# Nanobody swaps against a tail fiber assembly protein

The target was the tail fiber assembly protein from Enterobacteriaceae.

Target sequence: MCQKLFSADTLKITYDDNDVITCITRDISGLWPVGQSVAELPDTDENRRADISGGWQFKDGKVVQRVYSPEELRKKAEAEKVRRLAEAESAIAPLARAVKLKIATDEEIKRLDAWELYSVMVNRVDTSSPDWPEVPDVA

Starting nanobody, numbered sequentially along the chain: QVQLVESGGGLVQAGGSLRLSCAASGINFIYSMMAWYRQDPGKQRALVARIGLFGTTGYDDSVKGRFTISRDNAKNTVHLQMNSLKPEDTAVYYCNAYDYMPKREYWGQGTQVTVSS

A model of the two together, with the target as the first chain:
Amino acid sequence: MCQKLFSADTLKITYDDNDVITCITRDISGLWPVGQSVAELPDTDENRRADISGGWQFKDGKVVQRVYSPEELRKKAEAEKVRRLAEAESAIAPLARAVKLKIATDEEIKRLDAWELYSVMVNRVDTSSPDWPEVPDVA
Amino acid sequence: QVQLVESGGGLVQAGGSLRLSCAASGINFIYSMMAWYRQDPGKQRALVARIGLFGTTGYDDSVKGRFTISRDNAKNTVHLQMNSLKPEDTAVYYCNAYDYMPKREYWGQGTQVTVSS
């Protein structure tokens, strides 16, 4: 495999068949472009916005935030709903046990109310047009 | 506008009973934790009882077994049944609401309870 001639002071990126950025480095010795495309970019604040989270694409010579289809957005919202419901169940379980044992503090009773209400609200979110409730305070 | 209106206070002999009521308007009652506080002359308000959105109750130790808090979500009311009253229960009793939507606390103007020996 031959490395292309690149300047030492530029950003080098790799991206997949969906234009999603998969690697970012200044040091081309760390690139592994098997099955992926490579681009060289000026090392600017705008280009440094990108990361390898899967949320950035390389299109038309530019680093852009990934545009999701309505179906992809709905799937992301469905995953977020599952995550938020699991978080609520984890917070509720010990609080509910404290109430059942009649040893819950006043603050624990308030936290339980907040988390149970949150869980109901999250479950009712329309994933085609999500409007997420505020997460209860954990302090 | 939010209003919490207490009723049912008054003068009663020791050992007697009173039932306090609080009518709530202008709040999201089903999303509110409801409570009763009392204030002795010259002291800060102290929690007497609370009832959560899902019916969980809490009581101050001094009133456990004598007082019962309940709520009626259809009528937007909360009640405090006070049995076996003692002179030390003499205080102004305040209805309190914590509305989780929009995370705001509200107070009534209070109702006097006086227990004679």

All structures and binding effects here are computed predictions, not experimental findings.

## Trial 1: Tyr31Phe/Gly52Asn/Phe54Leu

In the starting design, the first incumbent, Tyr31 of CDR1 rested on the target's Leu117. In CDR2, Gly52 grazed target Asp113 and Phe54 lay against target Glu116. Incorporating the three swaps was predicted to reduce affinity sharply. The variant could not be placed reliably on the target, so no contact singled out a cause.

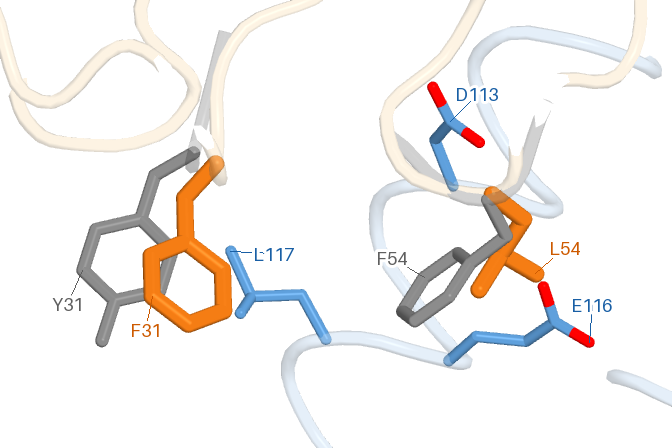
Phe54Leu and Tyr31Phe laid onto the incumbent's pose near target Asp113, Glu116 and Leu117, with old side chains gray, new ones orange and target residues blue. The close-ups each come from a single predicted structure, whose polar contacts are dashed; only those that persist from model to model count as bonds in the text.

## Trial 2: Ser32Tyr/Met101Leu/Pro102Leu

Met101 of CDR3 touched the target's Met121, while the binder's Ser32 and Pro102 had no lasting contacts. Predicted binding by this variant trailed that of the incumbent by a wide margin. No dependable pose emerged to show which swap was responsible.

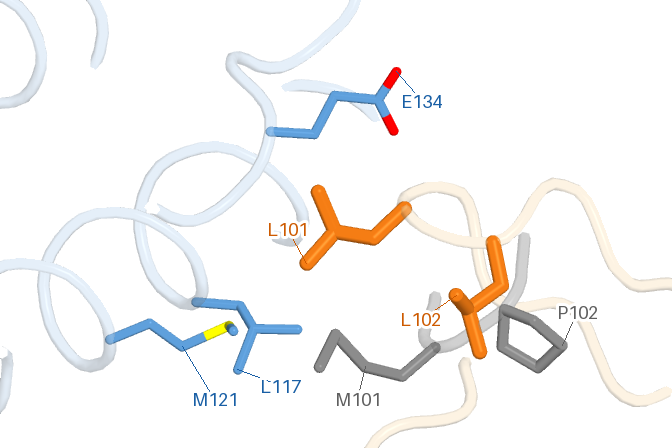
Met101Leu and Pro102Leu laid onto the incumbent's pose, with target Leu117, Met121 and Glu134.

## Trial 3: Lys103Asn

Lys103 of CDR3 formed a salt bridge with the target's Glu134. The binder bearing Lys103Asn was expected to engage the target less tightly than the incumbent did. Its pose was uncertain, but asparagine is shorter and uncharged, so losing the salt bridge was the likely cost.

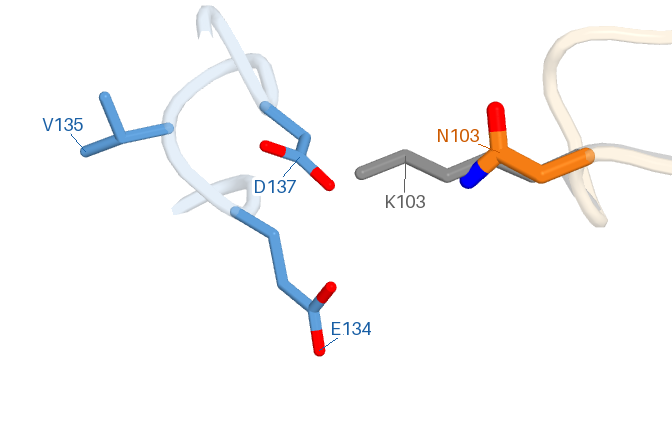
Lys103Asn beside target Glu134, Val135 and Asp137.

## Trial 4: Tyr31Trp/Gly52Lys/Met101Asn

The binder's Tyr31 and Met101 covered target Leu117 and Met121, respectively, and its Gly52 just reached target Asp113. Incorporating these swaps greatly reduced computed affinity. No clear pose remained. Crowding by the larger side chains and loss of a nonpolar contact at position 101 were both plausible causes.

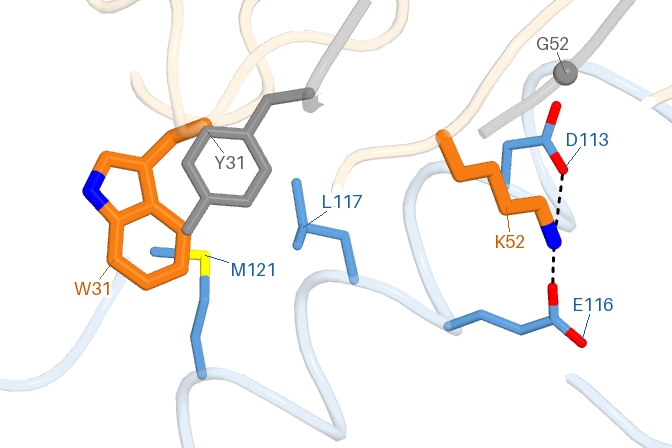
Tyr31Trp and Gly52Lys with target Asp113, Glu116, Leu117 and Met121.

## Trial 5: Leu53Trp

Leu53 of CDR2 sat against the target's Asp113 and Leu117, and its backbone hydrogen-bonded to that aspartate. Modelled binding by the Leu53Trp variant fell short of the incumbent's. The complex was too uncertain to yield contacts, though the broad indole ring may have been too large to fit against the target helix.

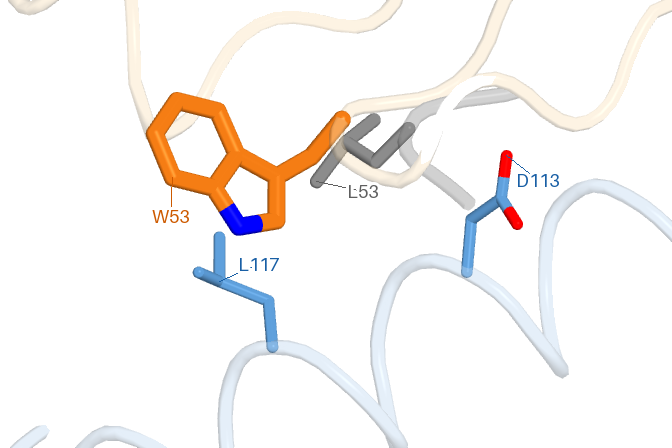
Leu53Trp beside target Asp113 and Leu117.

## Trial 6: Leu53Ile

The same leucine, lying on target Asp113 and Leu117, became its isomer. The binder bearing Leu53Ile was predicted to engage the target about as tightly as the incumbent did, and the swap was not kept. Isoleucine preserved both contacts and the backbone hydrogen bond, suggesting that the site tolerated different branching at the same size.

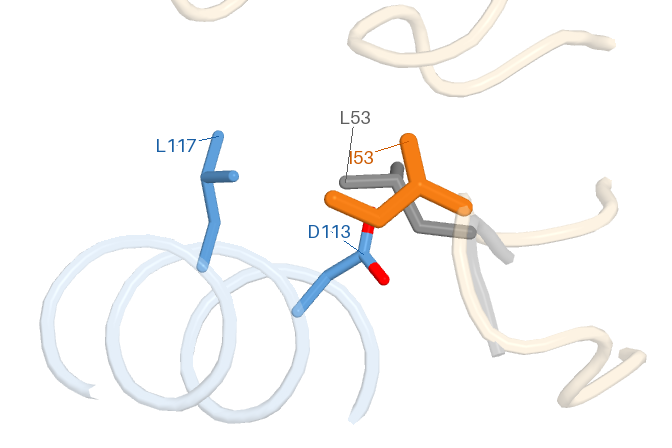
Leu53Ile beside target Asp113 and Leu117.

## Trial 7: Arg50Asp/Tyr100Ala/Lys103Thr

The binder's Arg50 and Lys103 formed salt bridges with target Asp106 and Glu134, respectively. Tyr100 of CDR3 hydrogen-bonded to the backbone of target Lys110 and lay across target Asp113, Ala114 and Leu117. Incorporating the swaps was expected to weaken binding severely. No reliable pose was found, probably because they removed both charge pairs and a large contact surface while bringing an acid toward target Asp106.

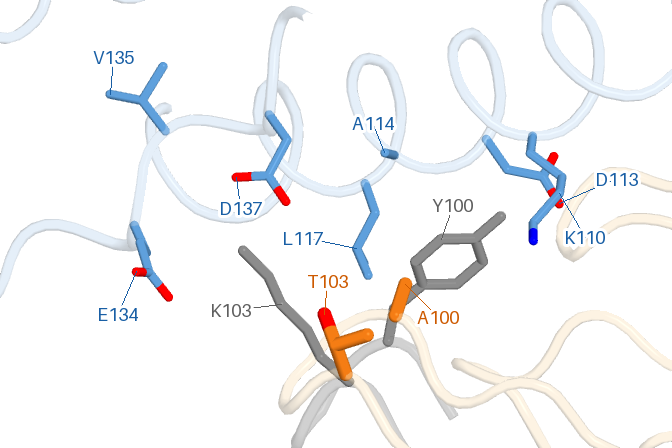
Tyr100Ala and Lys103Thr laid onto the incumbent's pose, near target Lys110, Asp113, Ala114, Leu117 and Glu134.

## Trial 8: Phe54Thr/Met101Leu/Lys103Glu

The binder's Phe54, Met101 and Lys103 met target Glu116, Met121 and Glu134, respectively. Computed binding by this variant lagged far behind that of the incumbent. Its placement was unresolved. Reversing the charge opposite target Glu134 could have turned attraction into repulsion, although the other swaps may have contributed.

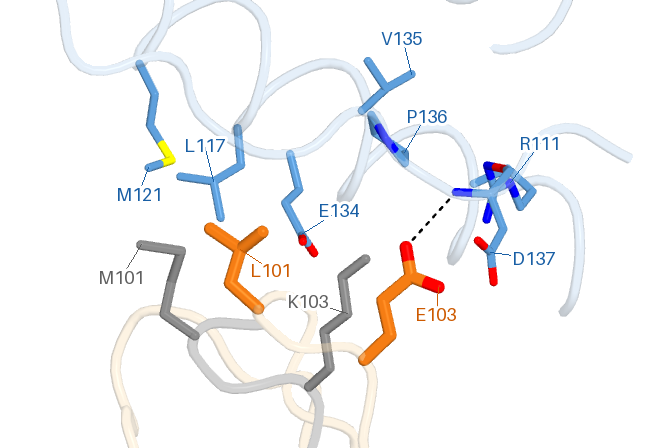
Lys103Glu and Met101Leu among target residues including Leu117, Met121, Glu134 and Asp137.

## Trial 9: Leu53Lys/Thr56Val/Tyr100Val

Thr56 of CDR2 touched the target's Val99 and Ile109, while the binder's Leu53 and Tyr100 both met target Asp113 and Leu117. The binder bearing these swaps was predicted to engage the target much less tightly than the incumbent did. It had no trustworthy pose, so poorer nonpolar coverage of target Leu117 was only a possible explanation.

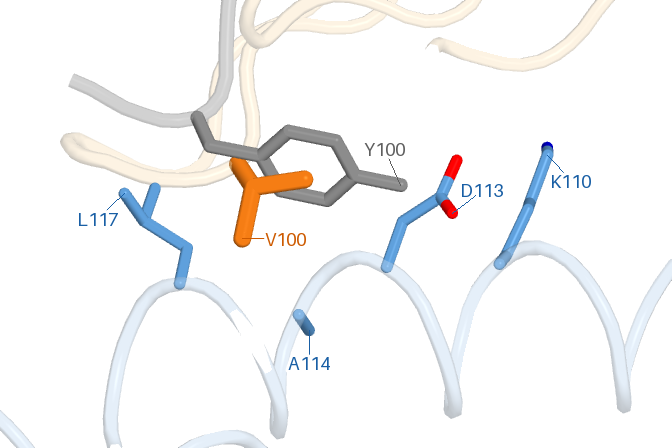
Tyr100Val with target Lys110, Asp113, Ala114 and Leu117.

## Trial 10: Leu53Gly

This swap removed the binder side chain lying against target Asp113 and Leu117. Incorporating Leu53Gly reduced predicted affinity. No pose could be assigned with confidence. Glycine can still make backbone hydrogen bonds, so the cost probably came from lost side-chain contact or a floppier CDR2.

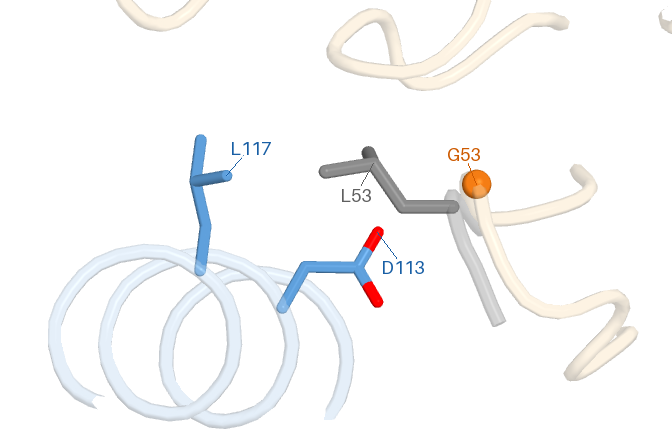
Leu53Gly laid onto the incumbent's pose beside target Asp113 and Leu117.

## Trial 11: Leu53Arg/Tyr100Leu/Met101Leu

The binder's Leu53 and Tyr100 shared target Asp113 and Leu117, and its Met101 reached target Met121. Modelled binding by the variant fell far below that of the incumbent. No convincing complex emerged. A long, charged arginine may have fitted poorly despite the nearby target aspartate, but its effect was not isolated.

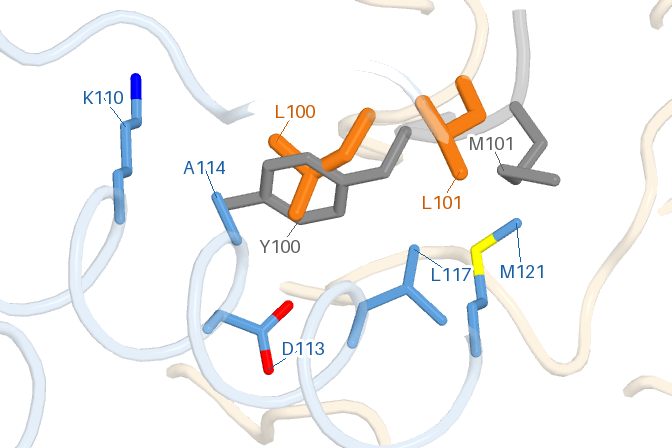
Tyr100Leu and Met101Leu with target Lys110, Asp113, Ala114, Leu117 and Met121.

## Trial 12: Arg50Ile/Gly52Phe/Tyr100Met

On the binder, Arg50 paired with target Asp106, Gly52 brushed target Asp113, and Tyr100 lay along the helix around target Ala114. The binder bearing these swaps was expected to hold the target far less tightly than the incumbent did. Its pose was undetermined. Loss of the salt bridge and crowding from a ring in place of glycine could each have contributed.

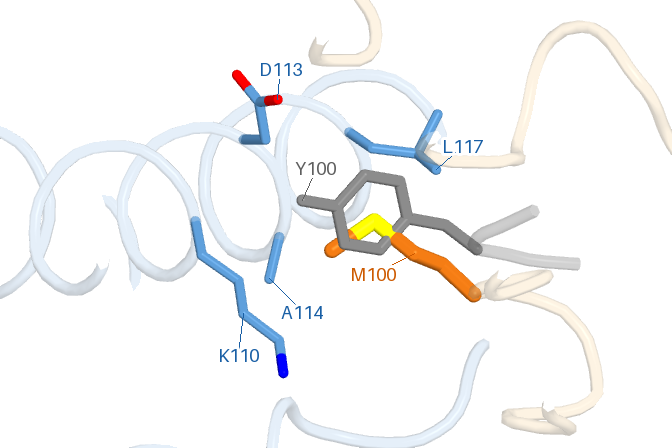
Tyr100Met with target Lys110, Asp113, Ala114 and Leu117.

## Trial 13: Pro102Leu

Pro102 of CDR3 made no persistent contact with the target. Incorporating Pro102Leu was predicted to boost affinity, and the variant became the incumbent.

Leucine made no persistent contact either. Elsewhere, the binder's Phe54 gained contact with target Leu117, and its Met33 lost contact with target Ile109. These shifts did not clearly explain the gain, though removing proline may have let the loop settle differently. The result suggested that the loss in trial 2 involved the accompanying swaps.

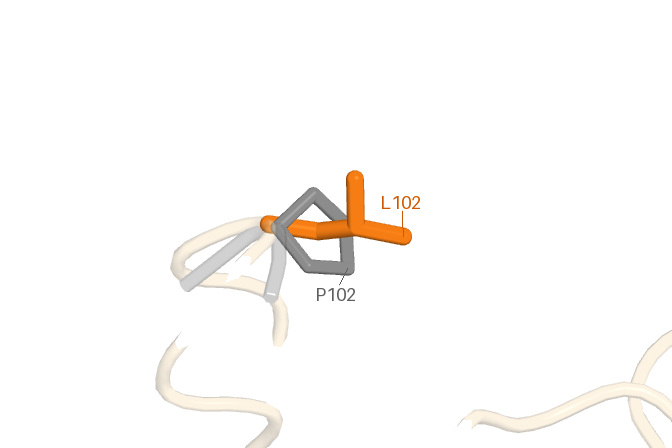
Pro102Leu, with no target residue close enough to be drawn.

## Trial 14: Leu53Arg/Thr56Phe/Tyr100Phe

In the binder, now carrying Leu102, Leu53 touched target Asp113 and Leu117, Thr56 touched target Val99 and Ile109, and Tyr100 hydrogen-bonded to the backbone of target Lys110. Predicted binding by the variant trailed that of the incumbent badly. No firm pose was obtained. Added bulk in CDR2 was one possible cause, inseparable here from the loss of the tyrosine hydroxyl.

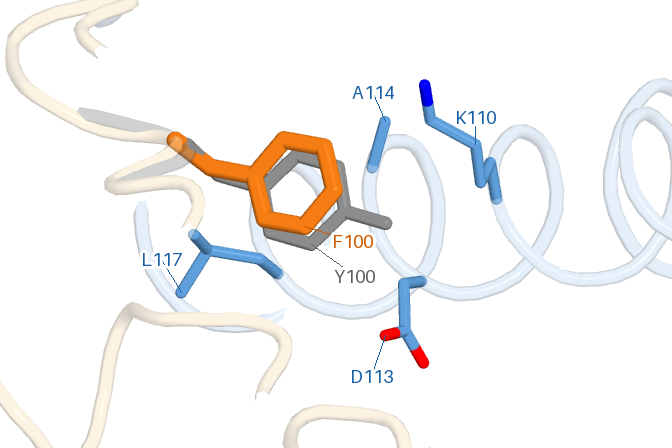
Tyr100Phe laid onto the incumbent's pose, with target Lys110, Asp113, Ala114 and Leu117.

## Trial 15: Leu53Thr/Tyr100Leu/Met101Leu

The incumbent's Leu53 and Tyr100 retained their original contacts, but its Met101 only skimmed target Leu117. The binder bearing these swaps was predicted to engage the target more tightly than the incumbent did, and all three were carried forward.

Thr53 kept the backbone hydrogen bond to target Asp113 and added a side-chain one, while giving up target Leu117. Leu100 covered target Asp113, Ala114 and Leu117 without tyrosine's hydrogen bond, and Leu101 met target Leu117 and Met121. The binder's framework Leu47 also reached target Asp106, and its Phe54 gained a backbone hydrogen bond to target Asp113.

The two leucines plausibly suited this nonpolar stretch of helix. Trial 11 had included both, but with Arg53 and Pro102, so the opposite outcomes pointed to position 53, position 102 or both.

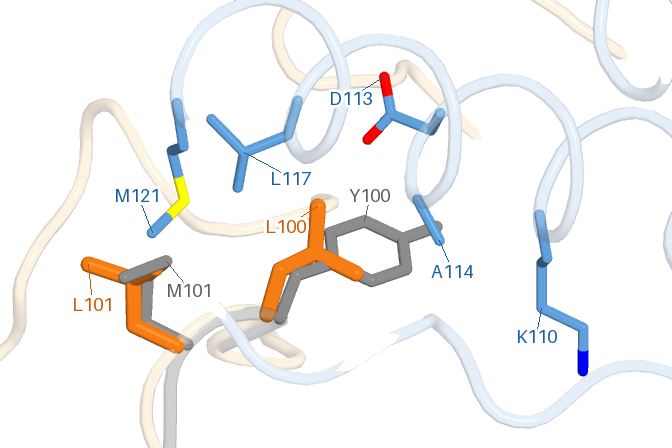
Tyr100Leu and Met101Leu with target Lys110, Asp113, Ala114, Leu117 and Met121.

## Trial 16: Thr53Ile/Gly58Leu/Glu105Asp

The binder's Thr53 hydrogen-bonded to target Asp113, Gly58 of CDR2 scarcely reached target Ile109, and Glu105 of CDR3 had no stable target contact. Incorporating these swaps raised computed affinity, making this variant the incumbent.

Ile53 kept the backbone hydrogen bond and traded threonine's side-chain bond for contact with target Leu117. Leu58 lay against target Asp106 and Ile109, while Asp105 still had no stable partner. Elsewhere in the binder, Met33 regained target Ile109, Arg50 stopped resting against target Lys110, and Phe54 lost its backbone hydrogen bond. Extra nonpolar contact may have outweighed the lost bonds, though no swap could be credited alone.

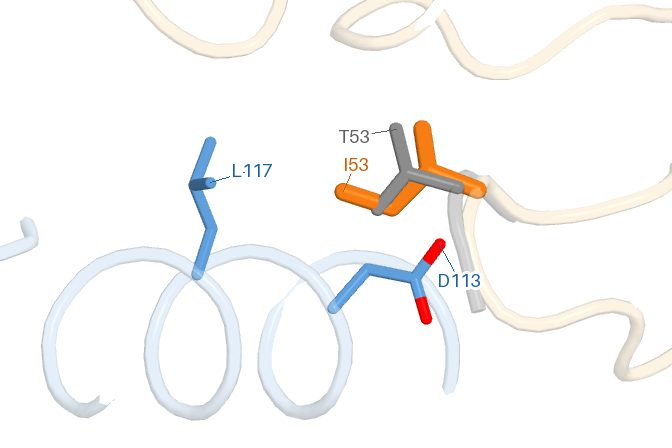
Thr53Ile beside target Asp113 and Leu117.

## Trial 17: Ser32Asn/Ile53Pro/Arg104Glu

The binder's Ile53 touched target Asp113 and Leu117 and bonded to the aspartate through its backbone. Its Ser32 and Arg104 had no regular target partners. Modelled binding by the variant was far weaker than that of the incumbent.

Pro53 still touched target Asp113 but lost the hydrogen bond and target Leu117, and the other new residues found no partners. The binder's Met33 lost target Ile109 and Asp113, and its Leu47 lost target Asp106. Proline lacks a backbone amide hydrogen to donate, which made it a likely, though unisolated, cause.

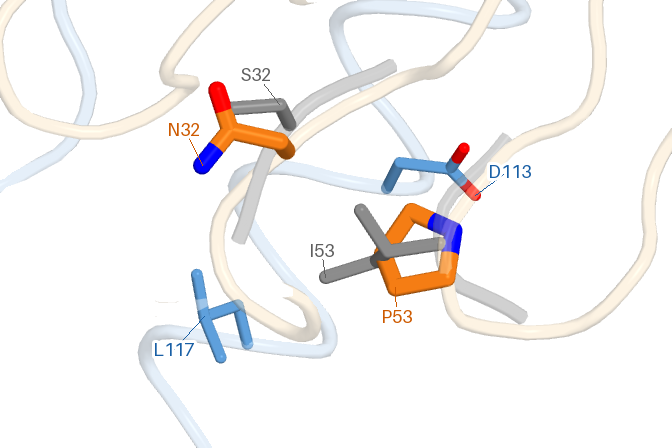
Ile53Pro and Ser32Asn with target Asp113 and Leu117.

## Trial 18: Gly52Pro

The binder's Gly52 made only glancing contact with target Asp113. The binder bearing Gly52Pro was predicted to engage the target much less tightly than the incumbent did.

Pro52 rested against target Asp113, and the binder's Phe54 regained its backbone hydrogen bond there. However, its Leu47 and Arg50 no longer lay snugly against target Asp106, and its Ile53 lost target Leu117. The rigid ring probably reshaped CDR2, gaining local contact at the expense of neighboring ones.

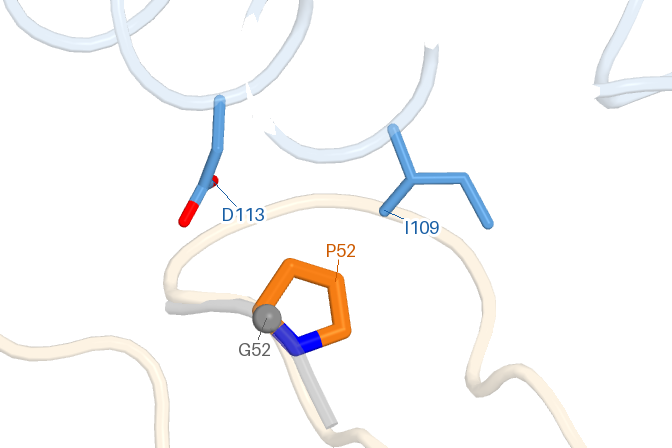
Gly52Pro beside target Ile109 and Asp113.

## Leu53Ile/Gly58Leu/Tyr100Leu/Met101Leu/Pro102Leu/Glu105Asp

The best design overall came from trial 16 and carried these changes from the start. It was predicted to bind far better than the starting nanobody, with moderate confidence in the modelled interface.

Final sequence: QVQLVESGGGLVQAGGSLRLSCAASGINFIYSMMAWYRQDPGKQRALVARIGIFGTTLYDDSVKGRFTISRDNAKNTVHLQMNSLKPEDTAVYYCNAYDLLLKRDYWGQGTQVTVSS

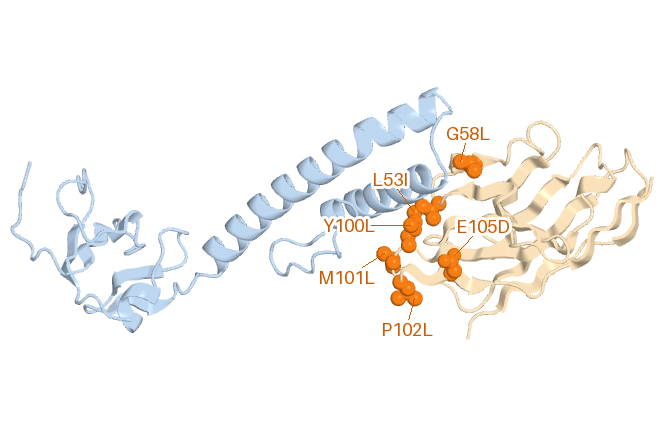
The whole final complex, with the target pale blue, the binder pale orange and side chains that differ from the start as orange spheres.

## What this target wants from a binder

The predictions favored medium-sized nonpolar side chains along the target helix from Asp106 to Met121. Target Leu117 was the hub, met by the binder's Tyr31, Ile53, Phe54, Leu100 and Leu101, while the binder's Met33, Thr56 and Leu58 gathered around target Ile109. The leucines at 58, 100 and 101 arrived in combinations, and only Leu102, which had no lasting target contact, improved predicted binding on its own.

At binder position 53, the predictions favored a moderate size and a backbone able to hydrogen-bond to target Asp113. Leucine and isoleucine were comparable, and threonine worked within a combination. They also favored keeping positive charges at binder positions 50 and 103, opposite target Asp106 and Glu134, although only position 103 was tested alone.

The clearest binder swaps to avoid were tryptophan or glycine at 53, proline at 52 and asparagine at 103. Proline or long basic residues at 53, other replacements for Gly52 and removal of Arg50 appeared only in combinations, all of which were predicted to bind far more weakly.